Scientist: The site on this target, a DUF5615 domain-containing protein from Nitrososphaerota, mixes greasy side chains with charges and exposed backbone. How does a small helical binder cover the first while satisfying the rest? We start from these sequences.

Target: MKILVDEMYEGYDDKLKEKGFANVESVKKLINSGMKLTSDFSVLNYARDNNMILVTADVENIKGCIENNMPCVAVSKTIVLETIVQELEKLKNDC

Starting binder, an 84-residue minibinder: SESPLELFRRIATIMLKKGDSDRDFEILVLQFIINAKREGLSLKKEYKKAKKVFKEAAKETGSPKAKSHLKVLKKTMARFIAKQ

Structure prediction before any mutation:
């Protein structure tokens, strides 16, 4: 299993490796190393060319993955926000 | 574990309560499509169920976002139903 994490998931490549996903690349690190992954659909095309699962929250990349039958992990941002709010509500209650 | 429809309803309800943007809601609909396709479900049948549970959640929450989110649900699902 090869995984590519999009720019909005910077740092998750290291976190996924800690969770046992050995083959993970980061779009941010690839760009920083000099790769041209900033044009429309360049990230999607890189994932396709390298047989990677794309992890992204970019609506256009998600649509592209579905349209081209590419494996994709799309996660709603509201799940993350809900967790943060729940933890803050616990702290707000001084019991 | 949650089915694709159960996850959609749960998060859609939260988004309606909070008044989340149509773009964030579109990500949820796309997540639903991916999950349904992964499980081999009919997108046409799942769309009918999703529309029903979304309308129920919209009524329960009284959200001002209900109309715009429903448009996003319909438009996004229709595109990928035609391609299944």
């Amino acid at each position: 299993m090869k995984i590519l994490v999009d720019e909005m998931y910077e740092g998750y490549d290291d976190k996924l490796k800690e969770k046992g996903f050995a083959n993970v690349e980061s779009v941010k690190k690839l760009i920083n190393s000099g790769m041209k992954l900033t044009s429309d659909f360049s990230v999607l095309n890189y994932a396709r060319d390298n047989n990677m699962i794309l992890v992204t929250a970019d609506v256009e990349n998600i649509k592209g993955c579905i349209e081209n039958n590419m494996p994709c992990v799309a996660v709603s941002k509201t799940i993350v926000l809900e967790t943060i709010v729940q933890e803050l509500e616990k702290l707000k209650n001084d019991c | 574990s949650e089915s694709p429809l159960e996850l959609f309803r749960r998060i859609a309800t939260i988004m309606l309560k909070k008044g989340d943007s149509d773009r964030d809601f579109e990500i949820l609909v796309l997540q639903f499509i991916i999950n349904a396709k992964r499980e081999g479900l009919s997108l046409k049948k799942e769309y009918k169920k999703a529309k029903k549970v979304f309308k129920e959640a919209a009524k329960e929450t009284g959200s001002p976002k209900a109309k715009s989110h429903l448009k996003v649900l319909k438009k996004t699902m229709a595109r990928f139903i035609a391609k299944q």

Colleague: Every structure and binding effect here is a prediction, not a measurement. The starting model sets binder helix 1 against the target's T78, I79 and E82, helix 2 across V59, I62 and I66, and helix 4 by K63 and E67. Each variant is compared with the parent sequence, the best design so far, and only an improvement replaces it. Edits always name binder residues.

Scientist: In helix 2, L30 lies against the target's V59, I62, K63 and I66, and I33 against I66. Does binding survive L30V/I33L intact?

Colleague: No, it is predicted to weaken, and no reliable bound arrangement emerges. Valine may be too short to span that patch, though I33L could share the blame.

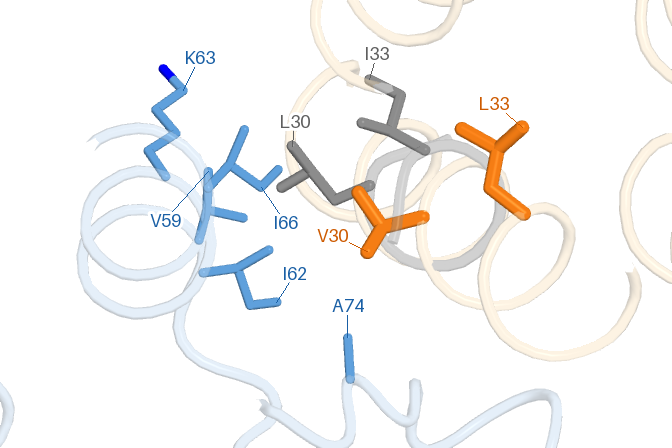
L30V/I33L by target V59, I62, K63 and I66, with old side chains gray, new ones orange and target residues blue. Throughout, dashed lines are the polar contacts of just the one model drawn; the description keeps to bonds found in a majority of the models.

Scientist: E26 in helix 2 touches the target's V59 and forms a salt bridge with K63; K83 in helix 4 pairs with E67. After E26K/K83Q, does the binder bind more or less avidly?

Colleague: Less avidly, the prediction suggests, with its placement uncertain. Neither charge pair can persist, and lysine at 26 would probably repel K63.

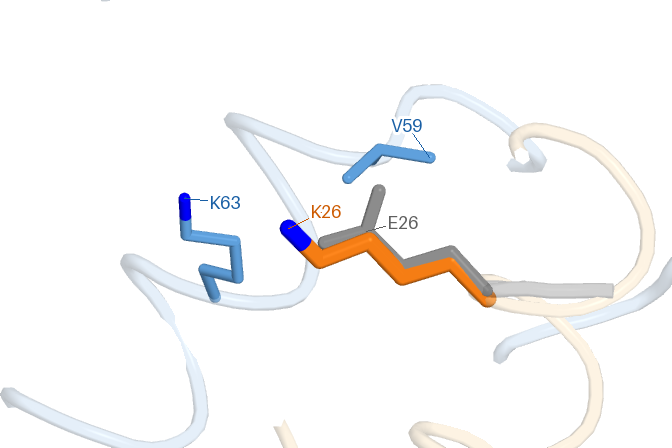
E26K with target V59 and K63.

Scientist: K18 in helix 1 just grazes the target's L81. State how K18E alters the interaction.

Colleague: It leaves the predicted interaction about the same. E18 finds no lasting partner, while binder L28 picks up the target's S76. The lysine apparently has little to lose.

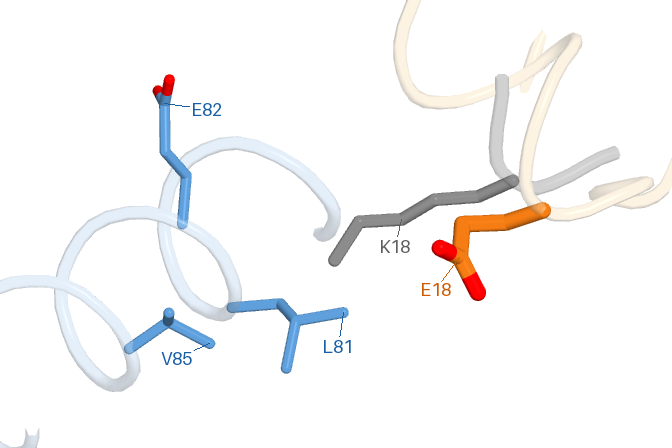
K18E near target L81, E82 and V85.

Scientist: In helix 2, R23 brushes the target's V59, and I27 rests against V59 and S76. Does binding survive R23N/I27V intact?

Colleague: Yes, and it is predicted to improve, so this becomes the parent sequence. N23 still only brushes V59. V27 leaves V59, keeps S76 and meets A57, I62 and V75, while binder I33 slips off I66. The smaller side chain may nestle better, although this pair alone cannot assign the credit.

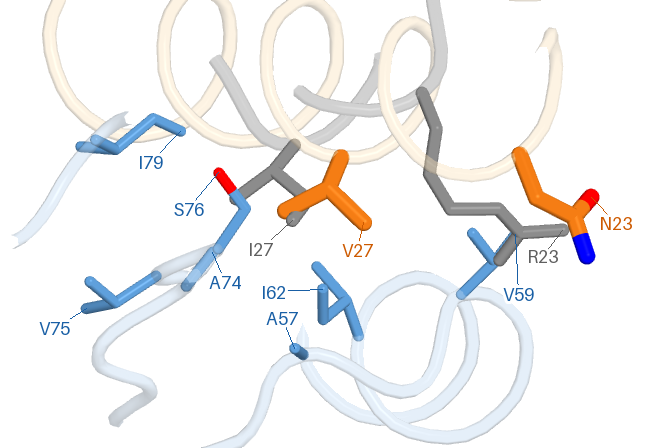
R23N/I27V near target A57, V59, I62, V75 and S76.

Scientist: E26 still meets the target's V59 and K63, and F80 in helix 4 covers K63, I66 and E67. More or less avid after E26R/F80L?

Colleague: Far less avid, by prediction, and the complex cannot be placed with confidence. Arginine would face a like charge, and leucine offers less surface than the aromatic ring; either could hurt.

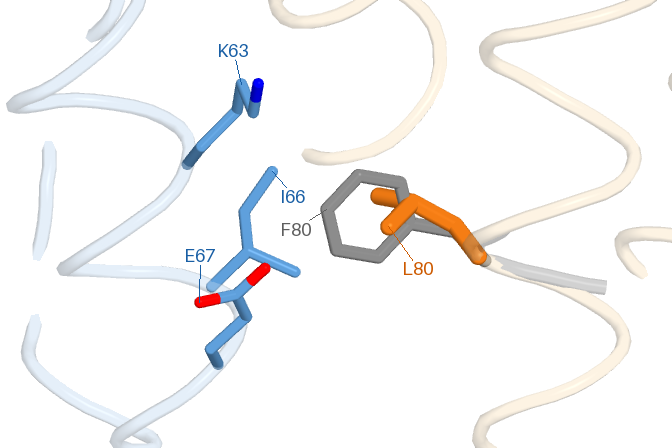
F80L with target K63, I66 and E67.

Scientist: Neither P64, in a loop, nor L70, in helix 4, keeps contact with the target. How does P64S/L70Y alter the interaction?

Colleague: Computed binding is essentially unaltered. Both positions stay off the interface, which probably explains it. Binder R38 gains a hydrogen bond to the target's C72 backbone, without evident benefit.

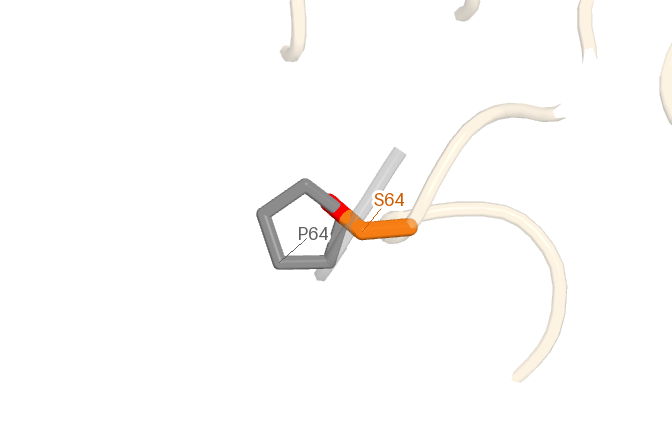
P64S, with no target residue close enough to draw.

Scientist: E2, in the opening loop, has no steady partner, while I34 in helix 2 lies against the target's I66 and C72. Does binding survive E2A/I34H intact?

Colleague: No, it is predicted to weaken sharply, with no dependable docking. I suspect I34H, which brings a polar ring to a nonpolar contact, but the edits are not separated.

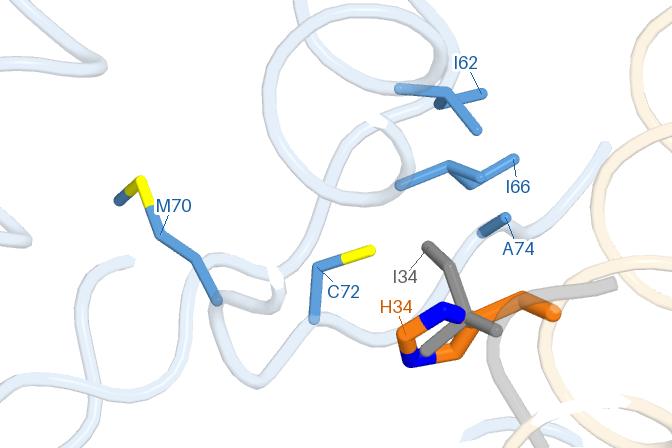
I34H among target I62, I66, M70 and C72.

Scientist: M15 in helix 1 touches the target's T78, and E26 meets V59 and K63. After M15F/E26R, is binding more or less avid?

Colleague: Less avid, it seems from the model. F15 retains T78 and R26 retains V59, but the salt bridge is gone. New contacts from binder K18 to E82 and I33 to I66 apparently fail to compensate.

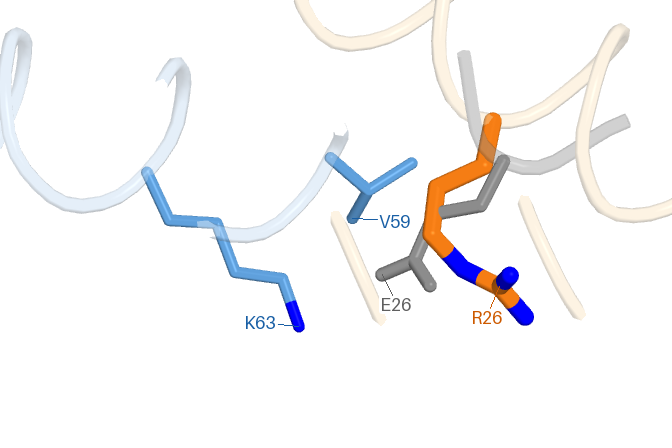
E26R with target V59 and K63.

Scientist: R10 in helix 1 now only skims the target's E82 and Q86, and I34 sits against I66 and C72. State how R10Q/I34Q alters the interaction.

Colleague: The predicted interaction is greatly diminished, and no trustworthy complex results. Given R10's faint contacts, a polar amide at 34 is the likelier cause, echoing the histidine.

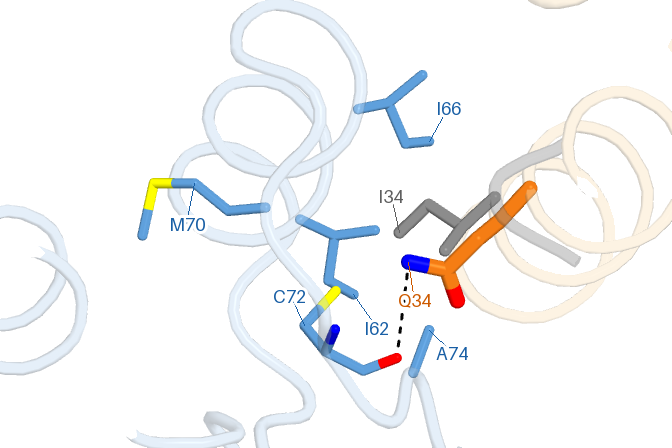
I34Q among target I62, I66, M70 and C72.

Scientist: Alongside E26, with its target partners V59 and K63, helix 2 carries L28, which holds no steady contact. Does binding survive E26F/L28I intact?

Colleague: No, a large loss is predicted, and the binding geometry is unresolved. Phenylalanine cannot replace a salt bridge, and isoleucine might also disturb the helix.

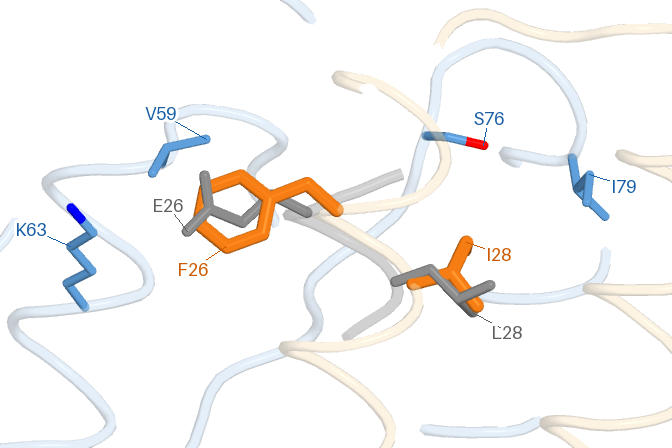
E26F/L28I near target V59, K63, S76 and I79.

Scientist: D24 in helix 2 has no regular partner. R79 in helix 4 bridges to the target's E67 but lies near the like charge of K63. More or less avid after D24T/R79K?

Colleague: More avid, the prediction says, and both edits enter the parent sequence. T24 lightly touches S76 and T78, while K79 keeps both the salt bridge and the awkward neighbour. Such small contact changes do not really explain the gain.

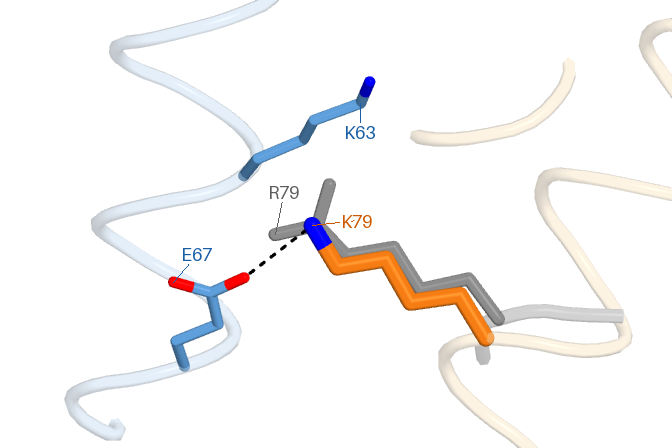
R79K with target K63 and E67.

Scientist: R10 now has no stable contact, and F80 covers the target's K63, I66 and E67. How does R10L/F80W alter the interaction?

Colleague: It is greatly diminished in the prediction, which settles on no clear arrangement. Since leucine at 80 also appears in a much poorer variant, phenylalanine's size may suit this spot, but neither replacement comes alone.

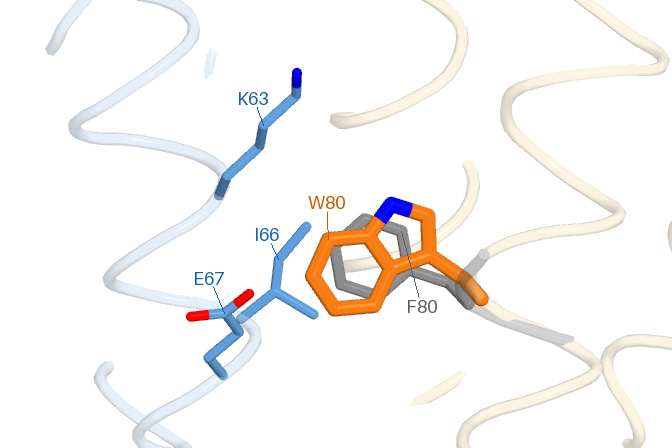
F80W with target K63, I66 and E67.

Scientist: V27 nestles among the target's A57, I62, V75 and S76. Does binding survive the reversion V27I intact?

Colleague: No, predicted binding weakens. Isoleucine keeps those neighbours and adds V59, so touching more is not necessarily fitting better. This lone edit supports valine's part in the earlier gain, perhaps because an extra carbon crowds the hollow.

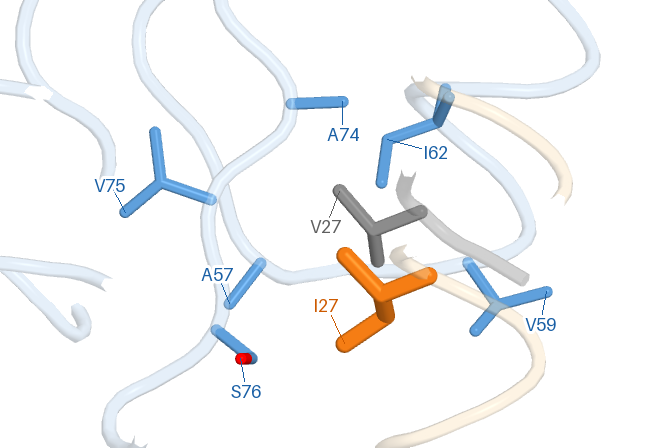
V27I among target A57, V59, I62, V75 and S76.

Scientist: K18 now makes only glancing contact with the target's T78. After K18Q, does the binder bind more or less avidly?

Colleague: Much more avidly, as modelled, and Q18 joins the parent sequence. It hydrogen-bonds to the T78 backbone and lies against L81 and E82. Binder I11 gains T78, while V27 loses S76. A neutral amide can donate a hydrogen bond where glutamate cannot, and is easier to bury than lysine, which may explain why it stands apart from both.

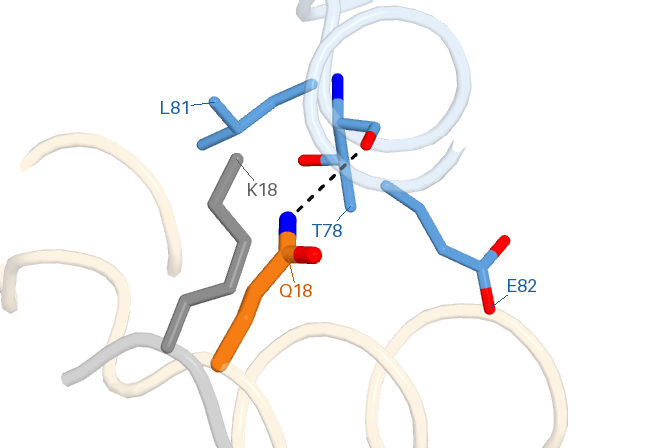
K18Q with target T78, L81 and E82.

Scientist: I11 in helix 1 rests against the target's T78 and I79. State how I11F alters the interaction.

Colleague: The computed interaction is greatly diminished. F11 keeps only I79, binder I14 loses T78, and Q18 loses its hydrogen bond and L81. Binder K83 gains contact with E67, but the bulky ring probably levers helix 1 out of position.

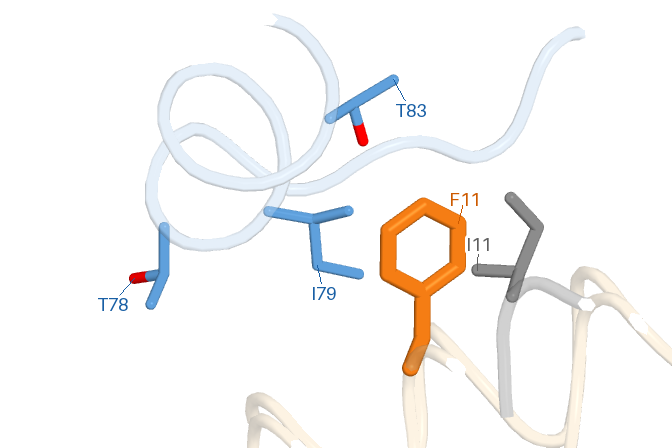
I11F near target T78, I79 and T83.

Scientist: Q18 bonds to the target's T78 backbone and touches L81 and E82; K79 pairs with E67, close to K63. Does binding survive Q18E/K79Y intact?

Colleague: No, it is expected to weaken severely. E18 retains only E82, a like charge. Y79 touches and hydrogen-bonds to E67 but cannot form a salt bridge, and binder K83 loses its own. Binder I11 also leaves T78, and K37 leaves I66. Losing the amide plausibly matters, though both edits may contribute.

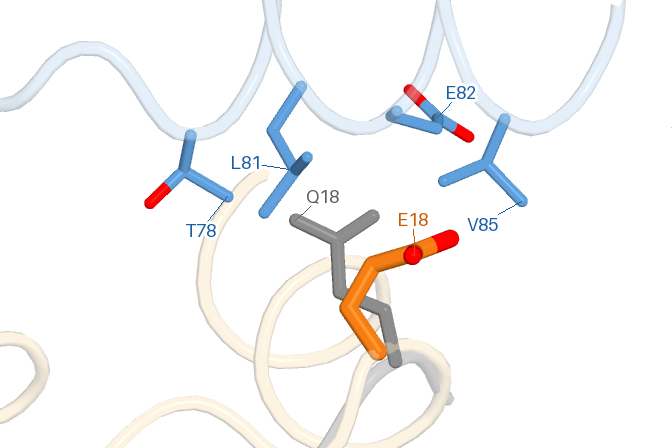
Q18E near target T78, L81, E82 and V85.

Scientist: E26 continues to touch the target's V59 and pair with K63. More or less avid after E26Y alone?

Colleague: Far less avid, the prediction indicates, with no convincing bound position. Here the loss belongs to position 26 alone, and suggests that an aromatic ring is a poor substitute for the carboxylate facing K63.

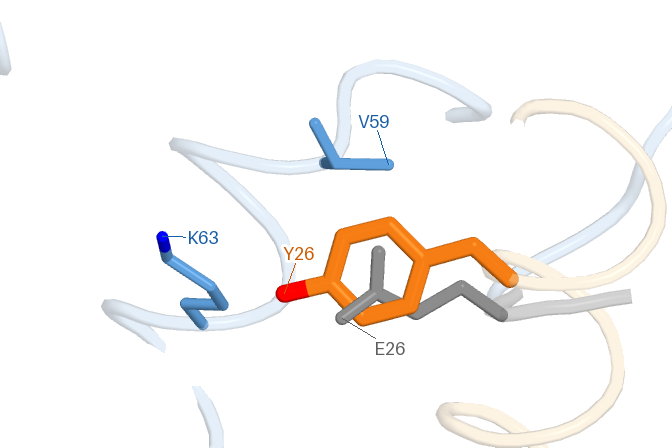
E26Y with target V59 and K63.

Scientist: I14 in helix 1 contacts the target's T78 and E82, and I34 contacts I66 and C72. How does I14H/I34Q alter the interaction?

Colleague: It is sharply diminished in the prediction, leaving the docking uncertain. Both helices trade a hydrophobic contact residue for a polar one. That fits the other variants at 34, without isolating either edit.

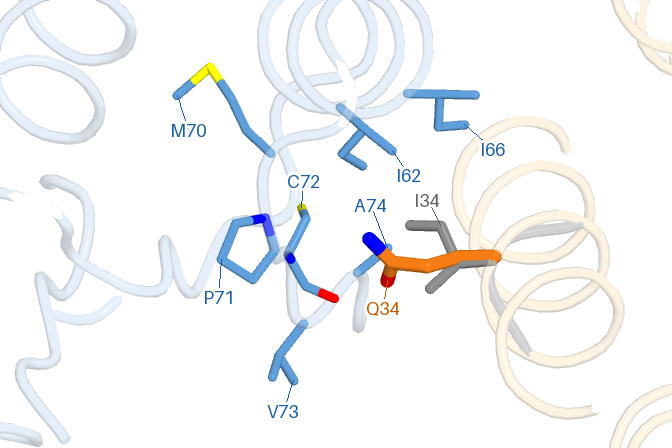
I34Q near target I62, I66, M70 and C72, with the variant laid onto the earlier design's pose.

Scientist: D20, in the loop after helix 1, hydrogen-bonds to the target's T78, and E26 meets V59 and K63. Does binding survive D20I/E26D intact?

Colleague: No, predicted binding falls steeply. I20 scarcely reaches T78, and D26 keeps V59 but loses the salt bridge, presumably because it is too short. Binder I11 loses T78, and Q18 loses its hydrogen bond and L81. Both ends of this stretch suffer, so the blame cannot be divided.

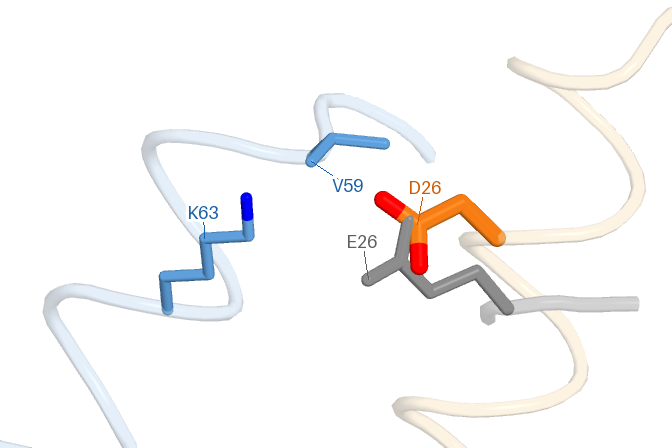
E26D with target V59 and K63.

Scientist: Which design comes out best overall?

Colleague: The one carrying K18Q/R23N/D24T/I27V/R79K. It is predicted to bind far better than the starting design, with a confidently modelled interface.

Its sequence is: SESPLELFRRIATIMLKQGDSDNTFEVLVLQFIINAKREGLSLKKEYKKAKKVFKEAAKETGSPKAKSHLKVLKKTMAKFIAKQ

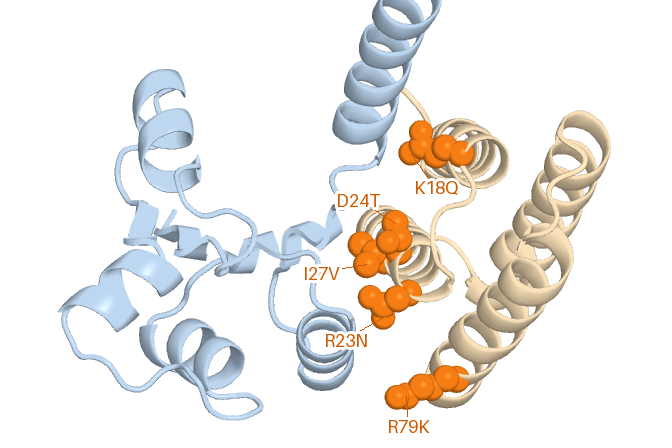
The final complex, with the target pale blue, the binder pale orange and side chains that differ from the start as orange spheres.

Scientist: So what does this target want from a binder?

Colleague: The predictions favor a closely fitted aliphatic face on helix 2: a small valine at 27 against the target's A57, I62 and V75, with binder L30, I33 and I34 around I66. On helix 1 they favor binder I11, I14 and M15 around the target's T78, and a neutral glutamine at 18 bonding to its backbone. Binder D20 and Q31 add hydrogen bonds to T78 and the A74 backbone.

For the charges, they favor a glutamate at binder position 26, long enough to reach the target's K63, and lysines at 79 and 83 facing E67, with F80 alongside. They argue against extra bulk at 11 or 27, a charge in place of Q18, and replacing E26. Polar residues at 34 and a different size at 80 also look unfavorable, though that evidence comes only from combined edits.